Designing an antibody Fv against a HicB family antitoxin

The target was a HicB family antitoxin from a type II toxin-antitoxin system in Selenomonadaceae. Its site combined strands, loops bearing acidic residues, and a helix with both hydrophobic and acidic side chains.

The target sequence was: MSHRFFSPAIFDPEDIGFSVYIPDTPGCMTQGDTMEEGMHMAQDAIELMLEDKRPDQYPKPSTPEVLEITGRQFVKIIKCNM

The starting Fv was: VH: QVQLQESGPGLVKPSETLSLTCTVSGFSISGGVLHWVRQAPGKGLEWLGVIDGRGKTLYNTPFTSRLTISVDTSKNQFSLKLSSVTAADTAVYYCARLRRGTLDHWGQGTLVTVSS VL: EIVLTQSPDFQSVTPKEKVTITCRASQSVKNYLHWYQQKPDQSPKLLIKHASTLESGIPSRFSGSGSGTDFTLTINSLEAEDAATYYCQQSIIMLLTFGQGTKLEIK

Predicted complex (target, then binder):
């Protein structure tokens, strides 16, 4: 049975593409050359980091409003299929 | 073309701090993600850490208490400091650029020997 | 931490033969696995990206296959210049890891 999980990710623009940070999953960083790639890689990274956890062990997602955003950063919600 | 060049002292005494610089050209430091990797003589590649153009870092777990990676955008330079070194830190140190999950450009590497 | 285990650690090889090197991941890395070649006293060079895509300028005798946890690098007709150490690397998470390396020497 699949379980949907949603997590915010902070996108930080580079000269090409983005650095992507998952604030609620420590050590979960990734990159993408486009927004679409960055979102896909973030999904894969989160799914990997959480694959051995039960749903009650998933980190509680922060709301975008509480995240510290600077400069040209922005938040996207990453939909993960667990 | 993208170019990376490591520099720093080749010999460091035990318990002191190893300090290296990676000078980059051919890409914007603000849009680049730079990794440090080392290789002990005759051994494999060991990932040390990463820094982005804003200075956000992630370090490999064994190094979190000793490693500092930083960036100076005005000089197009990244720096690595590793404190409290021992002979086990003797290695060739590389800086490398990550793109699409791959380290597609590497510096030539610089050997640092830790010896009394 | 995602551990990558290569096999074999070392192989003495004859030119023109087919050589196969494997990399096994402790968790699925999907297709986010890449291969590098390192010749003596040189920096590593990217060969194969995303399991099977040849990097520009790499000879077609090199190929990669696999997904998930089991990956293979193949050299279909070994040339003397292919004597080197080969590493796999995963990038599904930014905390990158490398396999321990496979050294090929010419017999």
């Amino acid at each position: 049975m699949s379980h949907r999980f949603f997590s915010p990710a902070i996108f930080d623009p580079e000269d090409i593409g983005f650095s992507v940070y998952i604030p609620d999953t420590p050590g979960c960083m990734t990159q993408g050359d486009t927004m679409e790639e960055g979102m896909h890689m973030a999904q894969d990274a989160i799914e990997l980091m959480l694959e051995d956890k039960r749903p009650d062990q998933y980190p509680k997602p922060s709301t975008p409003e509480v995240l510290e955003i600077t400069g040209r950063q922005f938040v996207k919600i990453i939909k993960c299929n667990m | 073309q993208v170019q990376l060049q490591e520099s720093g002292p080749g010999l460091v005494k035990p318990s002191e701090t190893l300090s290296l610089t990676c000078t980059v050209s051919g890409f914007s430091i603000s849009g680049g993600v730079l990794h440090w990797v080392r290789q002990a003589p005759g051994k494999g590649l060991e990932w040390l850490g990463v820094i982005d153009g804003r200075g956000k870092t992630l370090y490999n777990t064994p190094f979190t208490s000793r490693l500092t990676i930083s960036v100076d955008t005005s000089k197009n330079q990244f720096s690595l400091k590793l404190s409290s070194v021992t002979a086990a830190d003797t290695a060739v140190y590389y800086c490398a650029r990550l793109r699409r999950g791959t380290l597609d450009h590497w510096g030539q590497g610089t050997l640092v020997t830790v010896s009394s | 931490e995602i551990v990558l285990t290569q096999s074999p650690d070392f192989q003495s090889v004859t030119p023109k033969e087919k050589v196969t090197i494997t990399c096994r991941a402790s968790q699925s890395v999907k297709n986010y696995l890449h291969w590098y070649q390192q010749k003596p006293d040189q920096s590593p060079k990217l060969l194969i990206k995303h399991a099977s895509t040849l990097e520009s300028g790499i000879p077609s005798r090199f190929s990669g296959s696999g997904s998930g946890t089991d990956f293979t690098l193949t050299i279909n007709s070994l040339e003397a210049e292919d004597a080197a150490t080969y590493y796999c690397q995963q990038s599904i998470i930014m905390l990158l890891t490398f396999g321990q390396g496979t050294k090929l020497e010419i017999k």

All structures and binding outcomes here were computational estimates, and none was measured. Antibody residues carry the label VH or VL and are numbered sequentially along each chain, while unlabelled residues belong to the target. At the outset, VH lay mainly against the strands and loops, and VL mainly against the helix. Each candidate was made from the parent sequence, meaning the best design up to that point.

The first candidate changed VH Leu98 to Val and VL Lys30 to Ile. The leucine had only grazed Gln31, while the lysine had rested against Asp44 in a salt bridge. The pair was predicted to be unfavorable for binding and was dropped. No reliable pose emerged, but isoleucine cannot pair with a carboxylate, so the lost charge was a plausible cause.

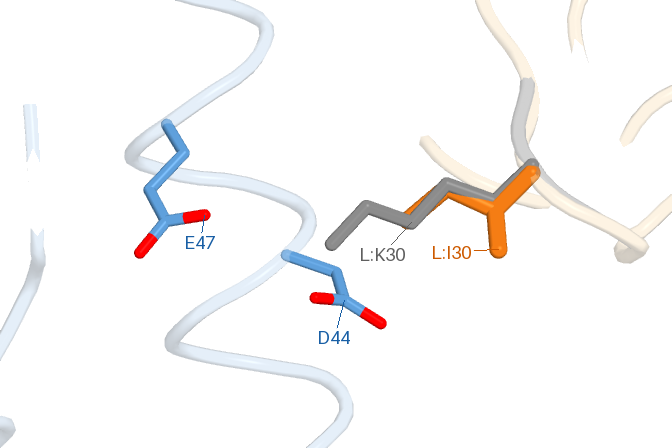
VL Lys30 to Ile is overlaid on the parent pose near Asp44 and Glu47, with the old side chain gray, the new one orange and target residues blue. Each close-up shows one of several predicted models, with close polar atoms joined by dashes; only those that persist from model to model count as bonds in the text.

Next came VH Lys56 to Leu and VH Arg100 to Leu. The lysine had leaned on Tyr21, and the arginine had formed a salt bridge with Asp33. These mutations appeared to impair predicted binding and were set aside. The new contacts were uncertain, though removing two positive charges may have suited this acidic site poorly.

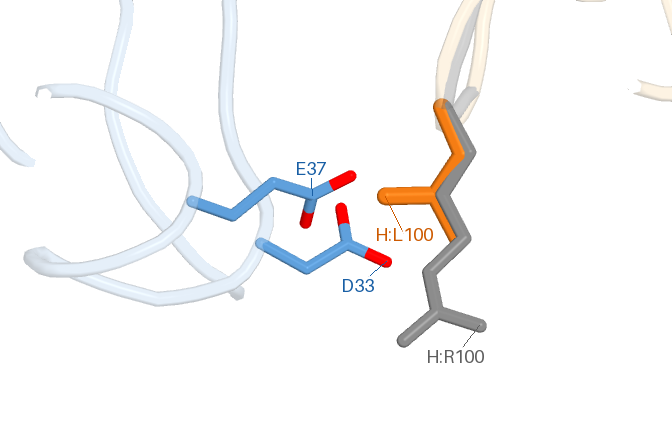
VH Arg100 to Leu is overlaid on the parent pose near Asp33 and Glu37.

VH Ser28 to Arg and VH Val33 to Arg replaced residues with only faint contacts, the serine to Asp15 and the valine to Glu14 and Ser19. The modelled interaction suffered, and the parent sequence stayed. Without a dependable pose the cause was unclear, but nearby acids evidently did not guarantee a welcome for arginine.

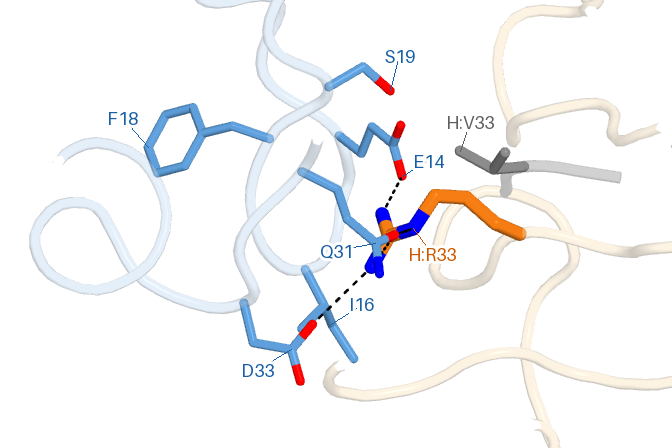
VH Val33 to Arg is shown with Glu14, Ser19, Gln31 and Asp33.

Another candidate combined VH Arg54 to Ser with VH Leu58 to Asp. The arginine had brushed Asp12, Thr70 and Gln73, and the leucine had covered Gly27. The prediction was unfavorable, so neither was kept. The complex could not be modelled with confidence, but trading a hydrophobic contact for a negative charge near an acidic surface may have been costly.

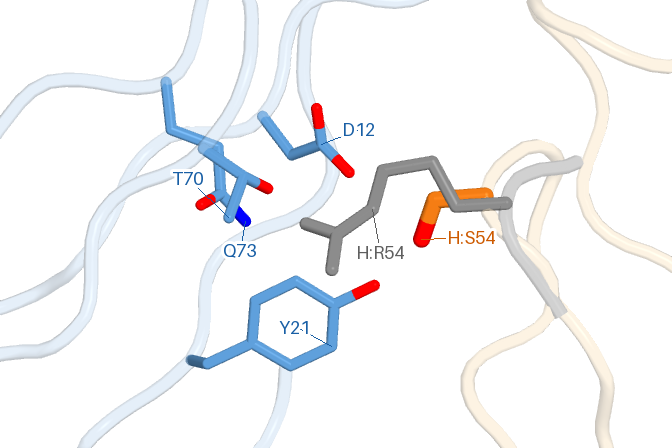
VH Arg54 to Ser is overlaid on the parent pose near Asp12, Tyr21, Thr70 and Gln73.

VL Asn31 to Ser came with VL Tyr32 to Leu. The asparagine had no lasting contact, whereas the tyrosine had lain against Met41 and Asp44, hydrogen bonding to the latter. The pair appeared to weaken computed binding and was discarded. Its placement was unresolved, although leucine's lack of a polar group beside Asp44 offered one possible reason.

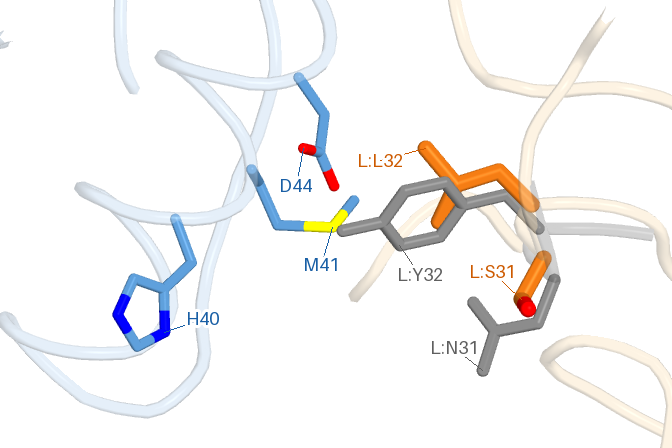
VL Tyr32 to Leu and VL Asn31 to Ser are shown with His40, Met41 and Asp44.

VH Arg100 to Lys, on its own, altered the salt bridge partner of Asp33. The predicted interaction suffered, and arginine remained. There was no trustworthy pose to inspect, but the result suggested that charge alone could not stand in for arginine's reach or its broad hydrogen bonding group.

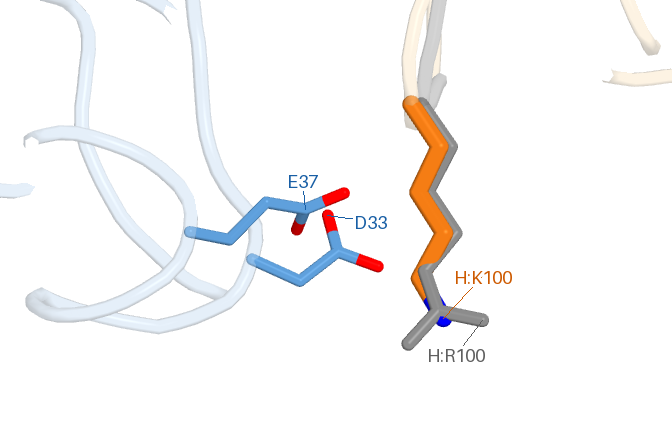
VH Arg100 to Lys is shown with Asp33 and Glu37.

VL Tyr32 to Ile was then paired with VL Ile93 to Arg. The tyrosine had contacted Met41 and Asp44, and the original isoleucine had nestled among Ala45, Leu48 and Met49. This combination was computed to be unfavorable and was left behind. Its contacts could not be established, but a charge on that hydrophobic patch was a likely liability.

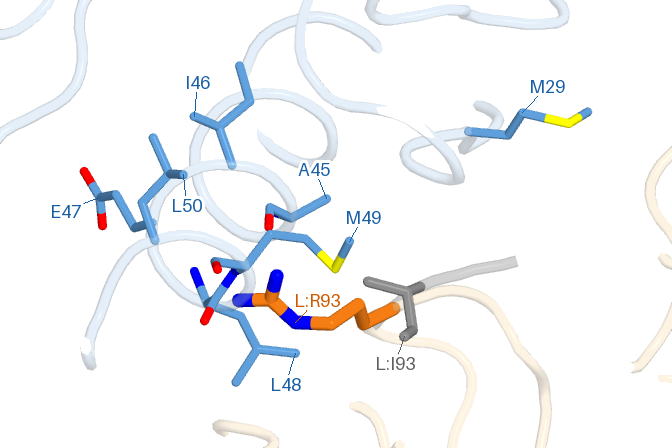
VL Ile93 to Arg is overlaid on the parent pose near Met29, Ala45, Leu48 and Met49.

The following candidate changed VH Arg100 to Gly and VH Gly101 to Arg. The old arginine had paired with Asp33, while the old glycine had no regular partner. Shifting the arginine along by one position appeared to improve predicted binding, and both mutations entered the parent sequence. VH Arg101 formed a salt bridge with Glu37, lay against Met41 and hydrogen bonded through its backbone to Gln31, while VH Gly100 only skimmed Gln31 and Asp33. Elsewhere, VH Gly31 gained a backbone bond to Asp15, and VH Leu98 and VL Met94 closed on Gln31, although VH Arg99 lost its salt bridge to Glu14. The relocated arginine probably made use of both its charge and its hydrocarbon stem, perhaps helped by glycine's flexibility.

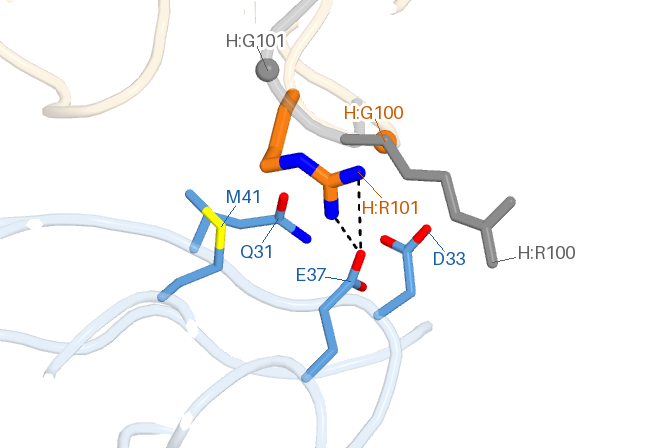
VH Arg100 to Gly and VH Gly101 to Arg are shown with Gln31, Asp33, Glu37 and Met41.

Then came VH Val33 to Trp and VH Arg54 to Lys. The valine had scarcely reached Glu14 and Ser19, and the arginine by now had a salt bridge with Asp12. The modelled interaction benefited, and both were carried forward. The tryptophan hydrogen bonded to Glu14 and Ser19 and spread across Ser19, Tyr21, Met29 and Thr30, while the lysine preserved the salt bridge. VH Asp52 regained a hydrogen bond to Tyr21 and VH Leu58 reached Met29, though the backbone bond to Asp15 disappeared. Filling space over the strands seemed the likeliest explanation, but neither mutation was tested alone.

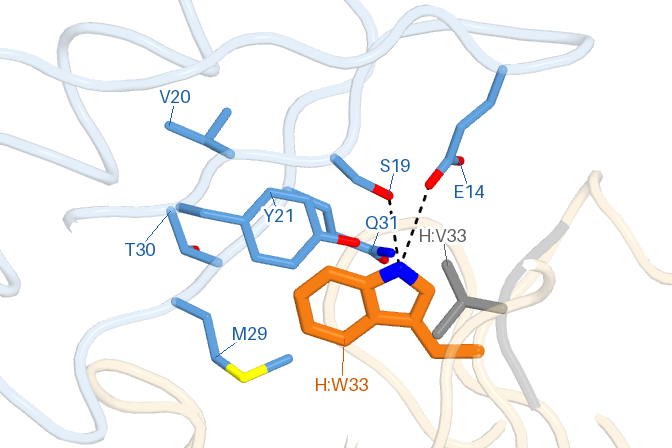
VH Val33 to Trp is shown with Glu14, Ser19, Tyr21, Met29 and Thr30.

VL Tyr32 to Asn removed the ring that had touched Met41 and hydrogen bonded to Asp44. The mutation was predicted to be favorable and joined the parent sequence. Asparagine retained only the Met41 contact, but VH Trp33 now met Gln31 and VH Arg101 bonded to the Gln31 backbone, while VL Met94 left Thr30. The local contacts did not explain the gain. A small polar residue may have let the interface settle, which would fit the earlier leucine and isoleucine results, though each of those involved a second mutation.

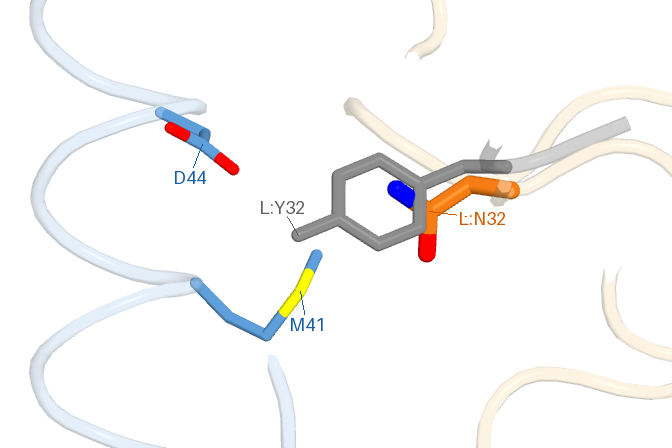
VL Tyr32 to Asn is shown with Met41 and Asp44.

VH Lys56 to Ile was tried with VL Leu95 to Met. The lysine had rested on Tyr21, and the leucine had no persistent target contact. Together they appeared to improve computed binding, and both were adopted. Isoleucine stayed on Tyr21, and methionine likewise found no stable partner. Backbone hydrogen bonds formed from VL Ile92 to Thr30 and from VL Met94 to Met29, while VH Trp33 drew away from Thr30 and Gln31, and VL Ile93 from Leu48. Isoleucine may have suited the aromatic ring, or methionine may have repositioned its loop.

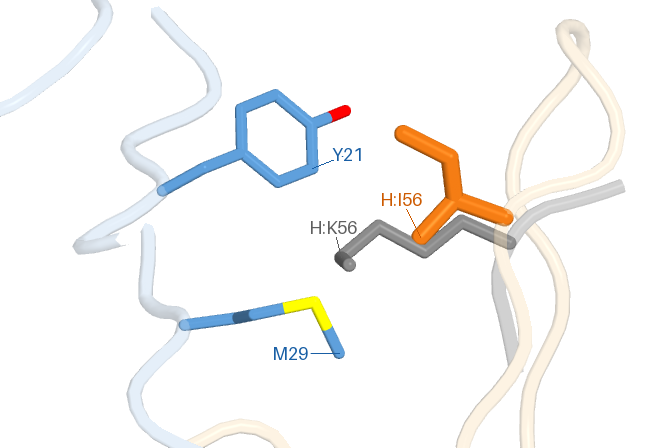
VH Lys56 to Ile is shown with Tyr21 and Met29.

The next candidate carried VH Trp33 to Tyr and VH Lys54 to Met. The tryptophan had bonded to Glu14 and Ser19 and covered Tyr21 and Met29, and the lysine had paired with Asp12. The predicted interaction was essentially unaffected, so the parent sequence stood. Tyrosine lay across Ser19, Met29, Thr30 and Gln31 and bonded to the Thr30 backbone, while methionine touched Gln73. These contacts plausibly offset those lost.

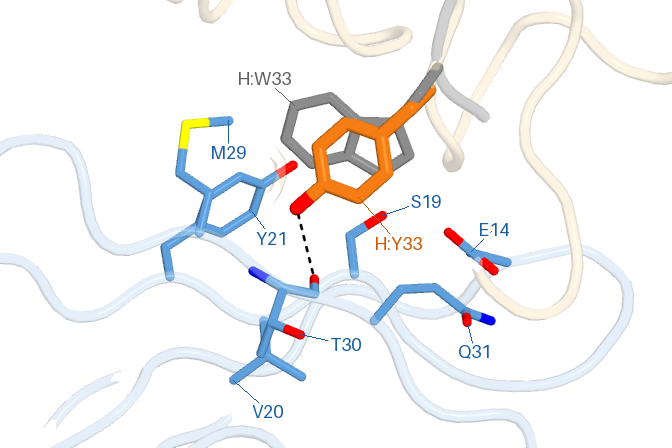
VH Trp33 to Tyr is shown with Glu14, Ser19, Met29, Thr30 and Gln31.

VL Lys30 to Asn was combined with VL Met94 to Tyr. The lysine had held the salt bridge to Asp44, and the methionine had sat on Met29 and Thr30. The prediction was strongly unfavorable, and both were rejected. Asparagine still hydrogen bonded to Asp44, and tyrosine kept the methionine's contacts while adding Gln31. However, VH Trp33 lost a bond to Glu14, and VH Arg101 lost its bond to the Gln31 backbone. The missing salt bridge, crowding by the ring, or both could have been responsible.

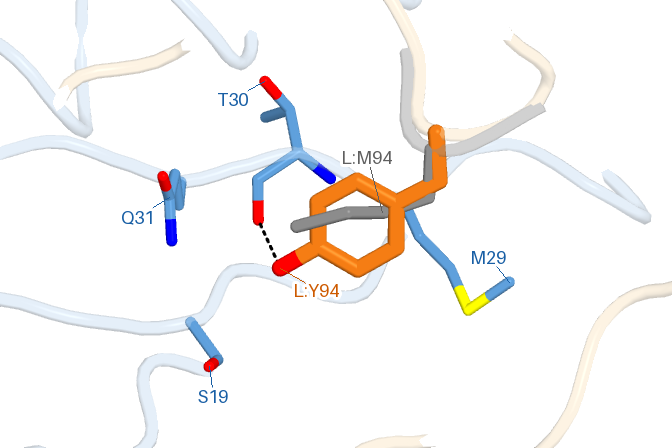
VL Met94 to Tyr is shown with Ser19, Met29, Thr30 and Gln31.

VH Trp33 to Tyr was also tried alone, again replacing the ring that touched Glu14, Ser19, Tyr21 and Met29. It appeared to have little effect on predicted binding, and tryptophan stayed. Tyrosine covered the same residues as before and bonded to the backbones of Val20 and Thr30. VH Gly32 gained a bond to Ser19 as VH Asp52 lost its bond to Tyr21. Either aromatic seemed to serve, and the similar result with and without VH Lys54 suggested that its salt bridge mattered little.

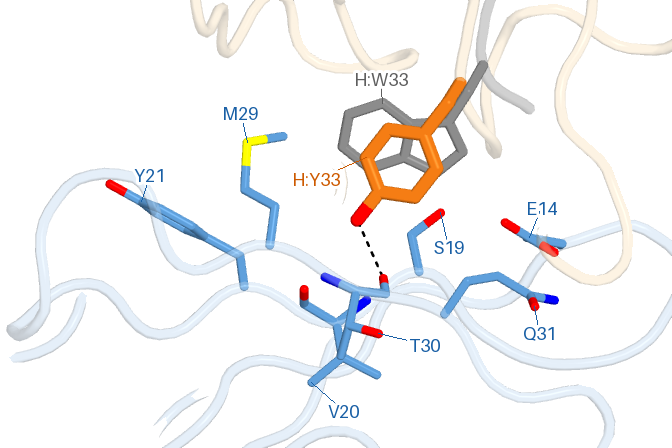
VH Trp33 to Tyr is shown with Ser19, Val20, Tyr21, Met29 and Thr30.

VH Arg101 to His changed the residue that engaged Gln31, Glu37 and Met41. The modelled interaction suffered, so arginine was retained. Histidine preserved the Gln31 and Met41 contacts but offered Glu37 a hydrogen bond in place of a salt bridge. Some neighboring contacts formed, while VL Ile92 lost its bond to Thr30. Because histidine is mostly neutral, the loss of charge was the likely cause.

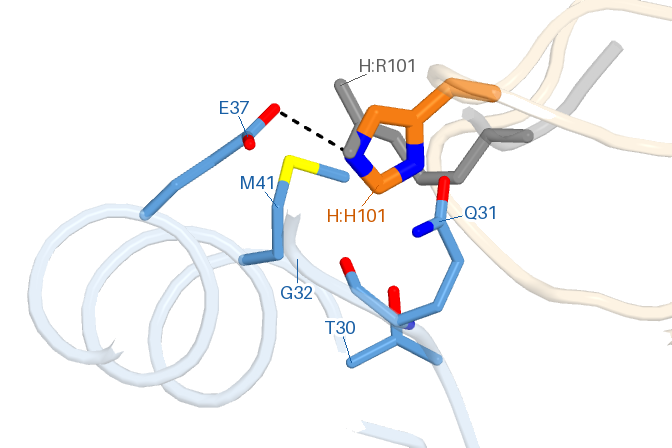
VH Arg101 to His is shown with Thr30, Gln31, Glu37 and Met41.

The best design overall therefore carried Trp33, Lys54, Ile56, Gly100 and Arg101 in VH, with Asn32 and Met95 in VL. It was predicted to bind far better than the starting Fv, and its interface was modelled with confidence.

Its sequence was: VH: QVQLQESGPGLVKPSETLSLTCTVSGFSISGGWLHWVRQAPGKGLEWLGVIDGKGITLYNTPFTSRLTISVDTSKNQFSLKLSSVTAADTAVYYCARLRGRTLDHWGQGTLVTVSS VL: EIVLTQSPDFQSVTPKEKVTITCRASQSVKNNLHWYQQKPDQSPKLLIKHASTLESGIPSRFSGSGSGTDFTLTINSLEAEDAATYYCQQSIIMMLTFGQGTKLEIK

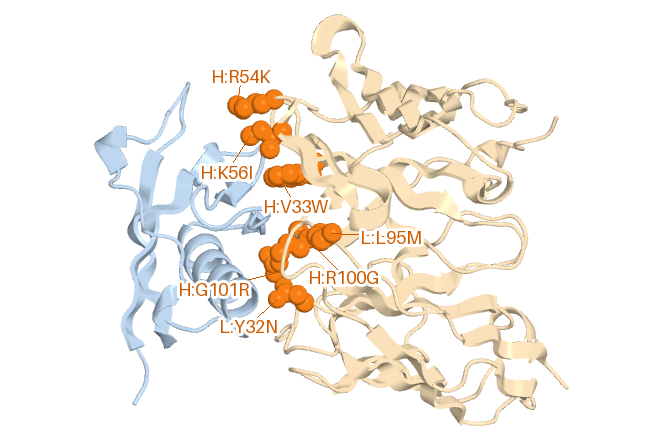
The final complex is shown with the target pale blue, the Fv pale orange and the side chains that differ from the start as orange spheres.

Taken together, the predictions favored a large aromatic, tryptophan or tyrosine, at VH 33 over the strands, with hydrophobic VH Ile56 and VH Leu58 on Tyr21, Gly27 and Met29. They favored positive charges placed precisely against the helix, with VH Arg101 at Glu37 and probably VL Lys30 at Asp44. Glycine at VH 100 accompanied that arginine, and small, polar asparagine was preferred at VL 32 beside Met41. Hydrophobic VL Ile92, Ile93 and Met94 spanned the helix and strand, supported by backbone bonds to Met29 and Thr30, while VH 54 tolerated lysine or methionine.

The predictions argued against histidine at VH 101. Less certainly, because the mutations came in pairs, they also argued against removing the charge at VL 30, putting a bulky ring at VL 94, or introducing charged side chains at VH 33, VH 58 or VL 93.